# Side chains for a helical binder to a MerR-type protein

A lone tryptophan marks one end of the binding site on this target, an HTH merR-type domain-containing protein from Gammaproteobacteria. From there, a largely helical surface of leucines, isoleucines and valines stretches away, bordered by polar residues. The binder is a 70-residue minibinder with two helices.

Target sequence, possibly one domain of the full protein: MYIGKLAQLCGVSTKTIRHYEQIGLLPPAARHGSYRVYRQQDLALVRLIKQSQQLGFSLRDIRQALSHSNQGIPWQVVNQLISDKLQHIADDIAVLEQKRLLLQQHQAAILACLADNPACPPPLT

Starting binder: GEEEEEEEEERYWKFIDILATIFDILVKIQKAAEKIKRGEDVEESKEKVKELLKELEDAIKDFKALANEQ

Here is the predicted structure of the unmutated complex.
């Protein structure tokens, strides 16, 4: 497929695909005459790079995760990236739950105070 | 040899496919977590996160299986 179809299927611009090639995340495309030709594998790679950026991974981290060296696939690097992202999301949810619980406790105390005595002092924060 | 190079190339593209699946699930979890953060559909979004974590567990099993094949 040509760059226009690849961009359409991935939901990115052709400029983005050329940028990925320029920085070495996407391997150099094969050519048919003067046109770059992309494979199904290139579609998977572009989607993965886009998803990695949506997750907030740096392009350096993405490059390391996609590397294919003489030591093979970088399983430990990839496992660490996944584990760190999961922990970050879990921490965000846990922090929000704690804040929500604290707010509910204060809100209940305020409402109870207002029901009995409108001159009740504001809650401590 | 050439057969070993073809097997390593095939294994690499299996790795890319499994990783893309894992990252897609992570993006969905992140979106559900943002809904919880905004107070939008909180209980529905919490249930969605539970479902996605189960899907993620299955995808991680595929990832580990591929890693162990060497």
């Amino acid at each position: 497929m040509y760059i226009g179809k690849l961009a359409q299927l991935c939901g990115v611009s052709t400029k983005t695909i050329r940028h990925y090639e320029q920085i070495g995340l996407l391997p150099p495309a094969a050519r048919h005459g003067s046109y770059r030709v992309y494979r199904q594998q290139d579609l998977a790679l572009v989607r993965l790079i886009k998803q990695s950026q949506q997750l907030g991974f740096s392009l350096r981290d993405i490059r390391q995760a996609l590397s294919h060296s003489n030591q093979g696939i970088p399983w430990q690097v990839v496992n660490q990236l996944i584990s760190d992202k999961l922990q970050h999301i879990a921490d965000d949810i846990a922090v929000l739950e704690q804040k929500r619980l604290l707010l509910q406790q204060h809100q209940a105390a305020i409402l109870a105070c207002l029901a009995d005595n409108p001159a009740c002092p504001p809650p401590l924060t | 040899g050439e057969e070993e190079e073809e097997e390593e190339e095939e294994r690499y593209w299996k790795f890319i496919d499994i990783l893309a699946t894992i990252f897609d699930i992570l993006v969905k979890i992140q979106k559900a977590a943002e809904k919880i953060k905004r107070g939008e559909d909180v209980e529905e979004s919490k249930e969605k996160v539970k479902e996605l974590l189960k899907e993620l567990e299955d995808a991680i099993k595929d990832f580990k299986a591929l890693a162990n094949e060497q």

All structures and changes in binding described here are a computational model's predictions, and none has been measured.

The binder's first helix runs along the site. Its F15 meets the target's I73, W75 and V78, its F23 sits among the target's L48, S52, L55 and F57, and its I29 reaches the target's I89. The second helix brings the binder's F63, L66 and A67 against target W75. Each design modifies the parent, meaning the best binder so far, and is compared with it.

## Design 1: F to Q at position 15, A to V at 33, K to I at 37, A to I at 67

These substitutions are predicted to destabilize the complex greatly. The binder's F15 lies against target I73, W75 and V78, whereas glutamine only grazes I73. The other new side chains keep their predecessors' partners, though binder Y12 loses its hydrogen bond to the backbone of target L66. A polar amide in place of a ring on a hydrophobic patch is a plausible cause, but it is not tested alone. The starting binder remains the parent.

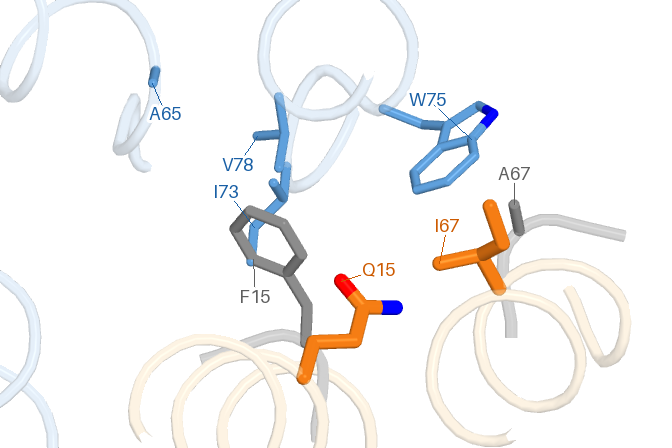
F to Q at position 15 and A to I at 67 near target I73, W75 and V78, with old side chains gray, new ones orange and target residues blue. Only one of the repeated predictions is pictured each time, with dashes for its possible hydrogen bonds; the text follows the consensus of the predictions, so the two can differ.

## Design 2: L to F at position 53

The predicted stability of the complex is essentially unchanged. Leucine on the binder's second helix only brushes target L86, and the larger phenylalanine rests against it. The added hydrophobic contact brings no evident benefit, and the substitution is not kept.

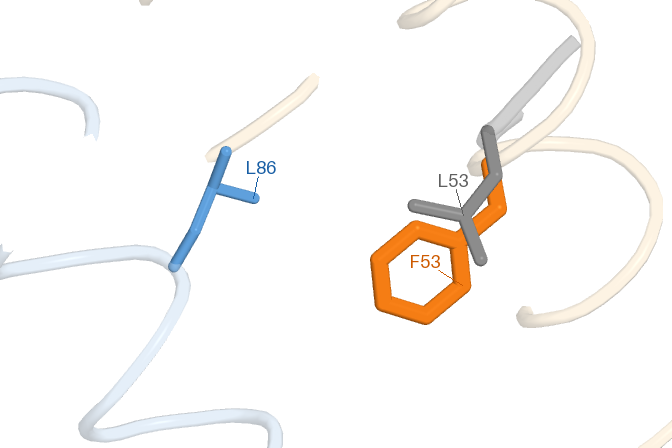
L to F at position 53, with target L86.

## Design 3: L to M at position 56

By the model, this design is about as likely to bind as the parent. The binder's L56 touches target L86, while the more flexible methionine finds no lasting partner. That contact appears dispensable, perhaps because binder L26 also covers the same target leucine. The parent stays.

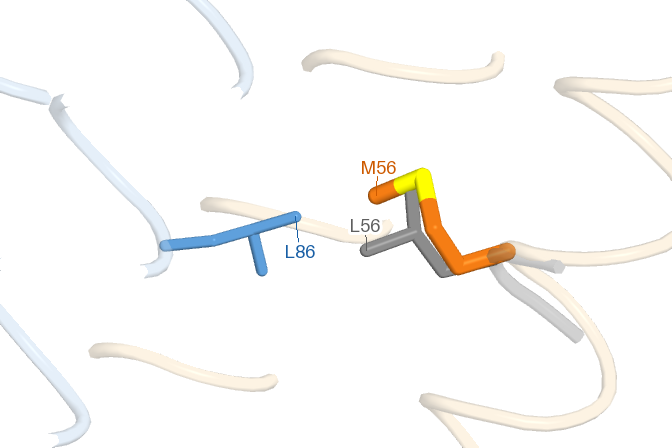
L to M at position 56, with target L86.

## Design 4: F to V at position 15, A to V at 20, L to V at 56, F to K at 63

Together these make the binder less likely to bind, by the model. Both replaced phenylalanines reach target W75 and V78 in the parent, and their successors keep W75 but lose V78. The binder's V20 adds contact with target A44 and a backbone hydrogen bond to target Q51, and its V56 still meets target L86. Thinner cover over V78 may outweigh the gains. None of the substitutions is retained.

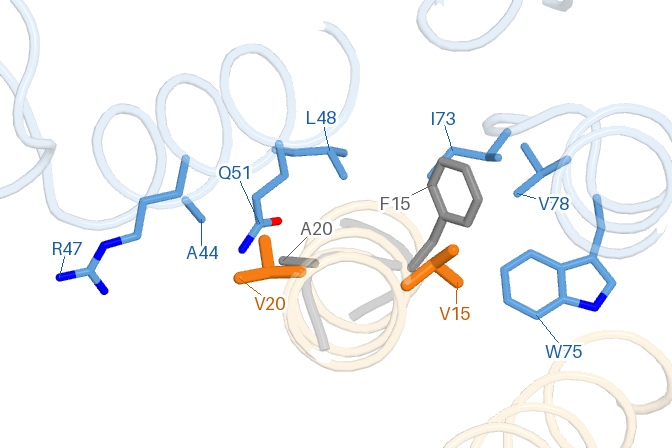
F to V at position 15 and A to V at 20, with target A44, L48, Q51, W75 and V78.

## Design 5: Y to L at position 12, F to M at 23, D to N at 24, L to W at 56

A large destabilization is predicted, and the model cannot place the binder with confidence, so the new contacts are unknown. Leucine lacks the hydroxyl that binder Y12 can offer the backbone of target L66, and methionine lacks the broad ring that binder F23 sets among target L48, S52, L55 and F57. Either loss could matter, as could the bulk of tryptophan near target L86. The parent is unchanged.

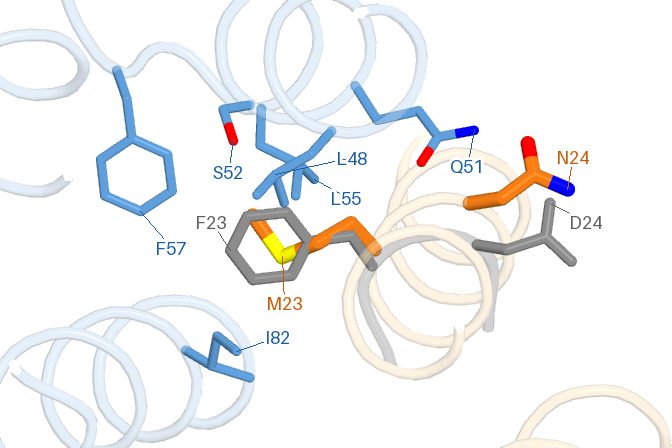
F to M at position 23 and D to N at 24, with target L48, Q51, S52, L55 and F57.

## Design 6: A to R at position 67

Arginine is predicted to leave the complex about as stable as before. Like the binder's original alanine, it touches target W75. Arginine can stack favorably on an aromatic ring, but here it seems merely tolerated, and it is not carried forward.

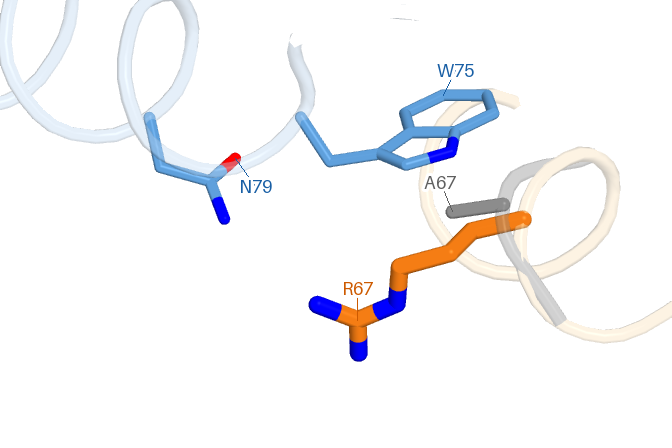
A to R at position 67, with target W75 and N79 and the old binder overlaid on the new pose.

## Design 7: E to A at position 8, V to A at 27, I to Q at 29, F to I at 63

The model rates this combination less likely to bind. Binder V27 spans target Q51, Q54 and L55, but alanine reaches only L55. Isoleucine at binder position 63 keeps target W75 and loses V78, while glutamine at 29 presents a polar group to target I89. Position 8 has little contact to lose. Reduced hydrophobic packing at several places is a reasonable explanation, and the design is set aside.

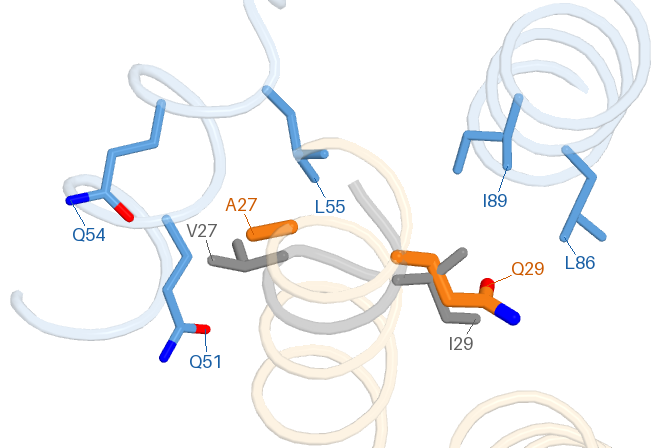
V to A at position 27 and I to Q at 29, with target Q51, Q54, L55 and I89.

## Design 8: F to L at position 23

This single substitution is predicted to destabilize the complex. Leucine keeps target L48 and L55 but no longer reaches S52 or F57. Nearby, binder I16 loses target A44 and binder A20 loses target L48. Hydrophobicity alone is apparently insufficient: the ring's size and shape seem to fill this pocket and help seat the adjoining helix. Phenylalanine stays.

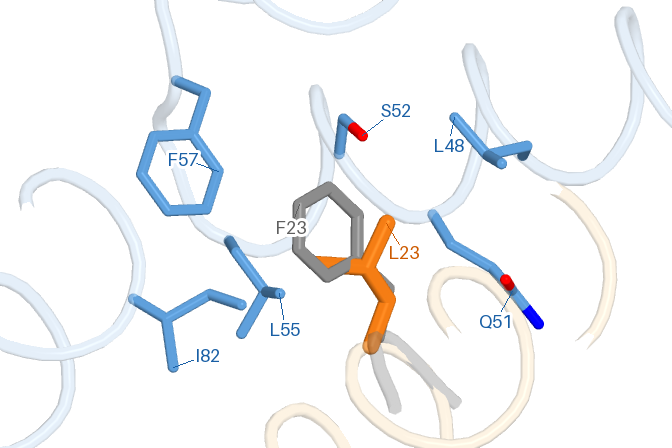
F to L at position 23, with target L48, S52, L55 and F57.

## Design 9: W to N at position 13, I to Y at 22, L to Y at 26, K to W at 46

By the model, binding becomes far less likely, and no reliable arrangement of the complex emerges. In the parent, binder W13 covers target Q41 and L45, binder I22 and L26 meet target I82, L55 and L86, and binder K46 pairs with target E97. The tyrosines may crowd a surface suited to aliphatic side chains, but the lost tryptophan and charge are also candidates. Nothing is kept.

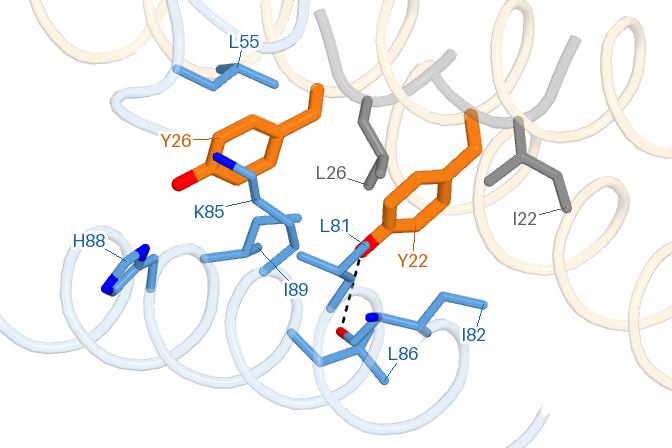
L to Y at position 26 and I to Y at 22, with target L55, I82, K85, L86 and I89.

## Design 10: I to M at position 29

Methionine is predicted to stabilize the complex. It meets target I89 just as isoleucine does, and the differences appear around it. Binder Q30 gains a hydrogen bond to target K85 and contact with I89, and binder I36 reaches target I93. Binder K46 gives up its salt bridge to target E97 but also escapes the like charge of target R100. A flexible, unbranched side chain may let this end of the helix settle more closely. This design becomes the parent.

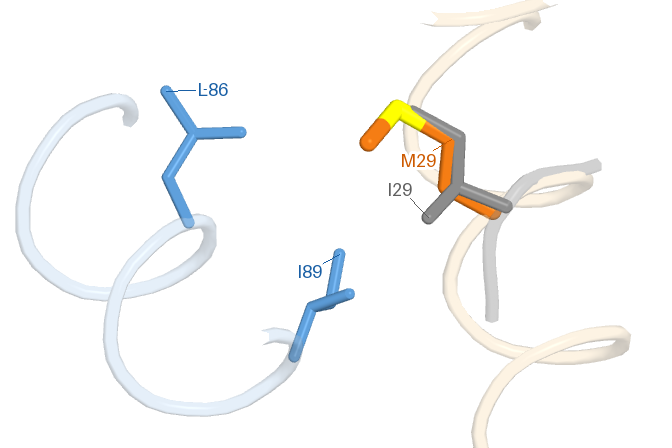
I to M at position 29, with target L86 and I89.

## Design 11: W to F at position 13, L to M at 19, M to L at 29, K to R at 37

The complex is predicted to be much less stable with this set. Phenylalanine at binder position 13 loses target L45, and leucine at 29 only skims target L86 and I89. The parent's K37, now lying against target D92 and V95 with a salt bridge to D92, gives way to an arginine that touches target L96 instead. Binder M19 keeps target L48 and V78. Each swap preserves chemical class, which suggests that shape matters, though the blame cannot be divided. The parent stands.

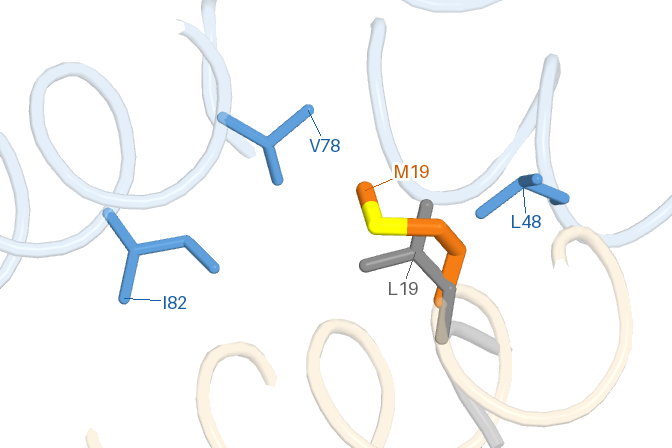
L to M at position 19, with target L48, V78 and I82.

## Design 12: I to A at position 22, L to Y at 26, L to F at 56, L to I at 66

This design is far less likely to bind, by the model, which finds no dependable placement for it. Alanine shortens the side chain facing target I82, two rings replace the leucines facing target L86, and isoleucine reshapes the one beside target W75. Tyrosine at binder position 26 also appears in design 9, making crowding there a suspect, although both designs carry other changes. The substitutions are dropped.

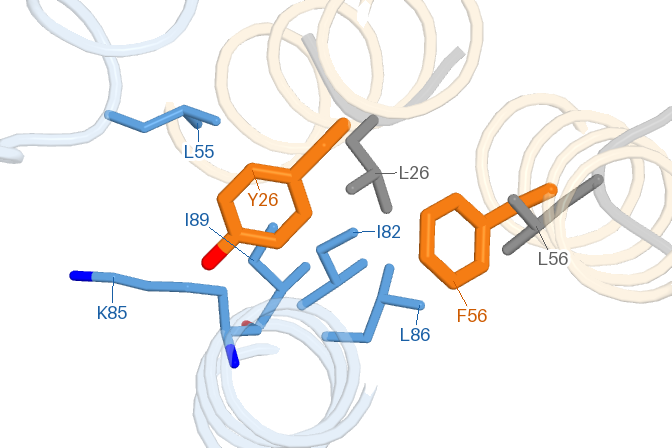
L to Y at position 26 and L to F at 56, with target L55, I82, L86 and I89.

## Design 13: E to K at position 7, R to I at 11, D to E at 24, A to K at 67

These substitutions are predicted to stabilize the complex. Binder D24 hardly reaches target Q51, whereas the longer glutamate lies against it and forms a salt bridge with target R47. Binder K67 maintains contact with target W75, and binder Q70 gains a hydrogen bond to that tryptophan. Positions 7 and 11 make little or no contact. The new polar interactions are plausible contributors, though neither is isolated. All four substitutions pass into the new parent.

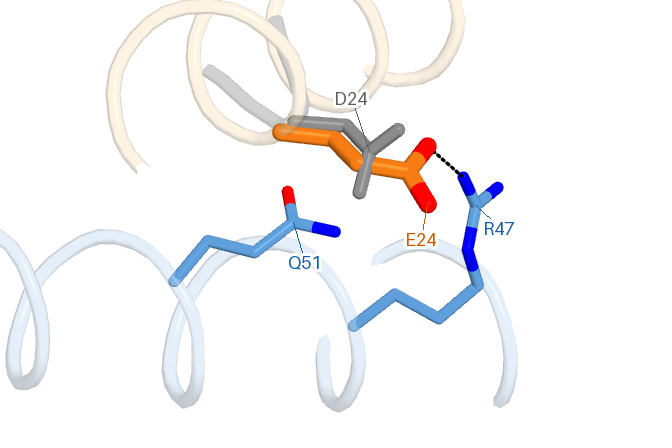
D to E at position 24, with target R47 and Q51.

## Design 14: T to D at position 21

The model finds no appreciable change in the likelihood of binding. The binder's threonine has no stable partner, and aspartate forms a salt bridge with target R47. Since binder E24 already engages that arginine, another acid may add little. Threonine is retained.

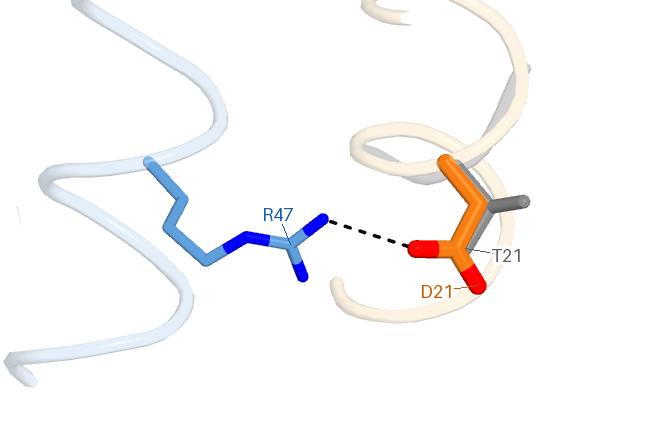
T to D at position 21, with target R47.

## Design 15: L to M at position 19

On its own, this substitution is predicted to destabilize the complex severely. Methionine touches target L48 and V78 just as leucine does, and the only loss is distant, between binder K37 and target V95. The contacts do not explain so large an effect. Leucine's branched shape may fit better, and the same substitution could account for much of design 11's result. Leucine stays.

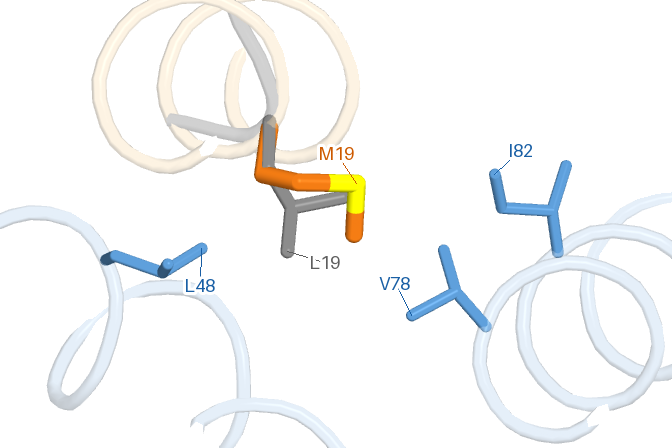
L to M at position 19, with target L48, V78 and I82 and the old binder overlaid on the new pose.

## Design 16: S to N at position 45

Predicted stability holds level. Neither serine nor asparagine at this position on the binder's second helix makes a persistent contact with the target, consistent with a neutral polar exchange. The parent is kept.

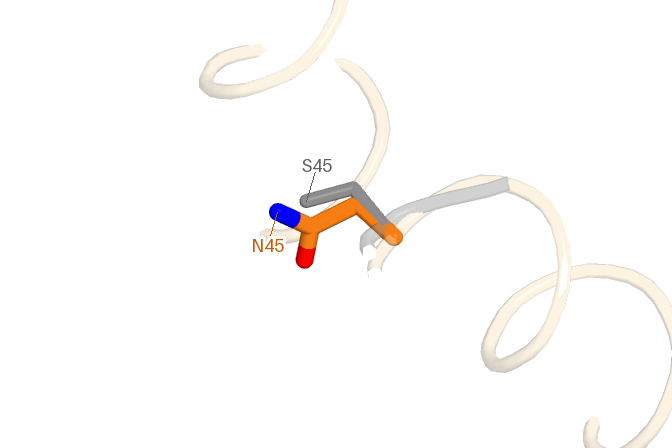
S to N at position 45, with no target residue near enough to draw.

## Design 17: F to M at position 63, K to S at 64, K to A at 67, Q to N at 70

Binding is less likely with these substitutions, by the model. Methionine at binder position 63 keeps target W75 but loses V78, as lysine and isoleucine do in earlier designs. The shorter asparagine at 70 loses the hydrogen bond to target W75. Binder A67 still touches that ring, and position 64 remains out of contact. A looser hold around the tryptophan is the probable cause, and the parent remains.

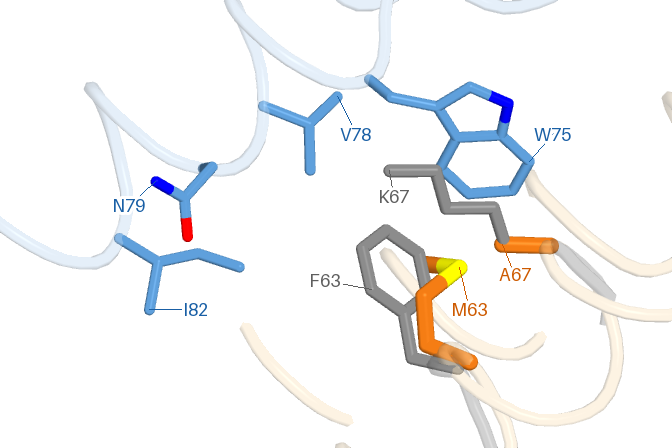
F to M at position 63 and K to A at 67, with target W75 and V78.

## Design 18: E to R at position 8, E to Q at 24, E to K at 34, L to D at 66

The prediction is a destabilized complex. Neutral glutamine at binder position 24 loses the salt bridge to target R47, and aspartate at 66 abandons target W75. Binder F15 also leaves W75, gaining target L66 and S69, while binder Y12 loses its hold on target L66 and H68. The reversed charges at 8 and 34 make only glancing contacts. Both the lost ion pair and the rearrangement around the tryptophan may contribute. The design is not adopted.

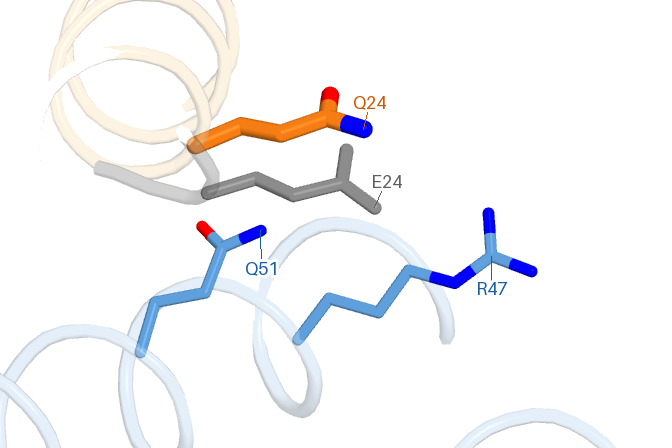
E to Q at position 24, with target R47 and Q51.

## Design 19: M to A at position 29, Q to L at 30, I to V at 36, L to M at 56

The model predicts a large loss of stability. Binder A29 and L30 scarcely reach target I89, and leucine cannot make glutamine's hydrogen bonds to target K85 and the backbone of Q54. Binder V36 loses target I93, and binder K37 loses its salt bridge to target D92. Binder M56, neutral alone in design 3, keeps target L86 here. The contacts gained in design 10 disappear, which probably explains much of the decline. The parent is unchanged.

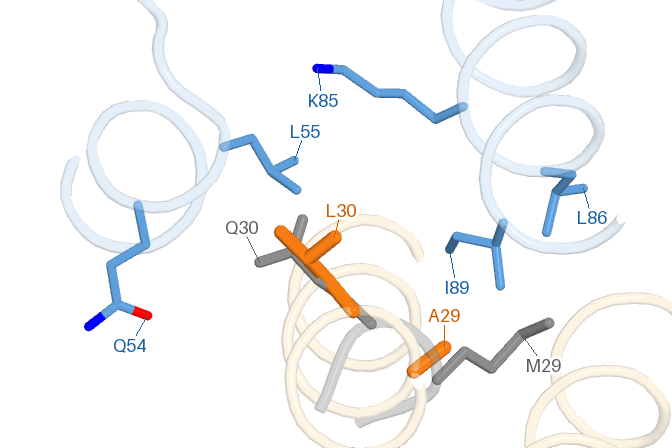
Q to L at position 30 and M to A at 29, with target Q54, L55, K85 and I89.

## What the predictions favor

The best binder is design 13. It carries I to M at position 29, E to K at 7, R to I at 11, D to E at 24 and A to K at 67. By the model, it is far more likely to bind than the starting design, and its interface is predicted with confidence.

Final binder: GEEEEEKEEEIYWKFIDILATIFEILVKMQKAAEKIKRGEDVEESKEKVKELLKELEDAIKDFKALKNEQ

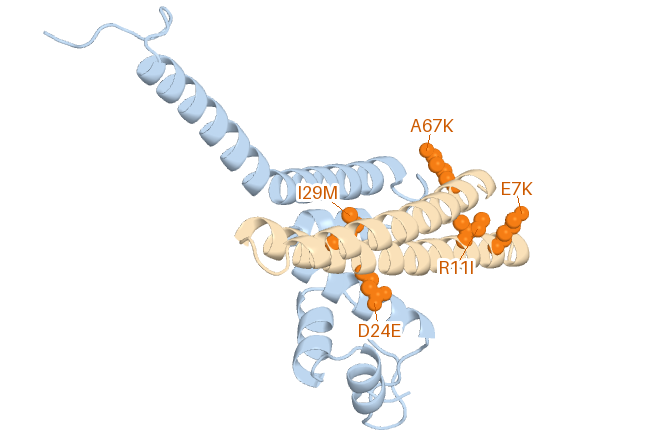
The whole final complex, with the target pale blue, the binder pale orange and side chains that differ from the start as orange spheres.

The predictions favor a closely fitted hydrophobic stripe along the binder's first helix. Single substitutions give the firmest guidance: leucine at position 19 against target L48 and V78, phenylalanine at 23 in the pocket bounded by target L48, S52, L55 and F57, and methionine at 29 against target I89.

Grouped substitutions suggest, less certainly, keeping the binder's F15, F63 and L66 around target W75, with both rings also reaching V78. They likewise support retaining the binder's Y12 and W13 and its aliphatic I22, L26, V27 and I36. Along the margins, the favored binder pairs its E24 with target R47, its Q30 with target Q54 and K85, its K37 with target D92, and its Q70 with target W75.

The changes to avoid are methionine at binder position 19, leucine at 23 and, more tentatively, tyrosine at 26 or smaller and polar replacements in the hydrophobic stripe. Binder positions 21, 45, 53, 56 and 67 tolerate the single substitutions tried, but an extra contact there brings no predicted gain by itself.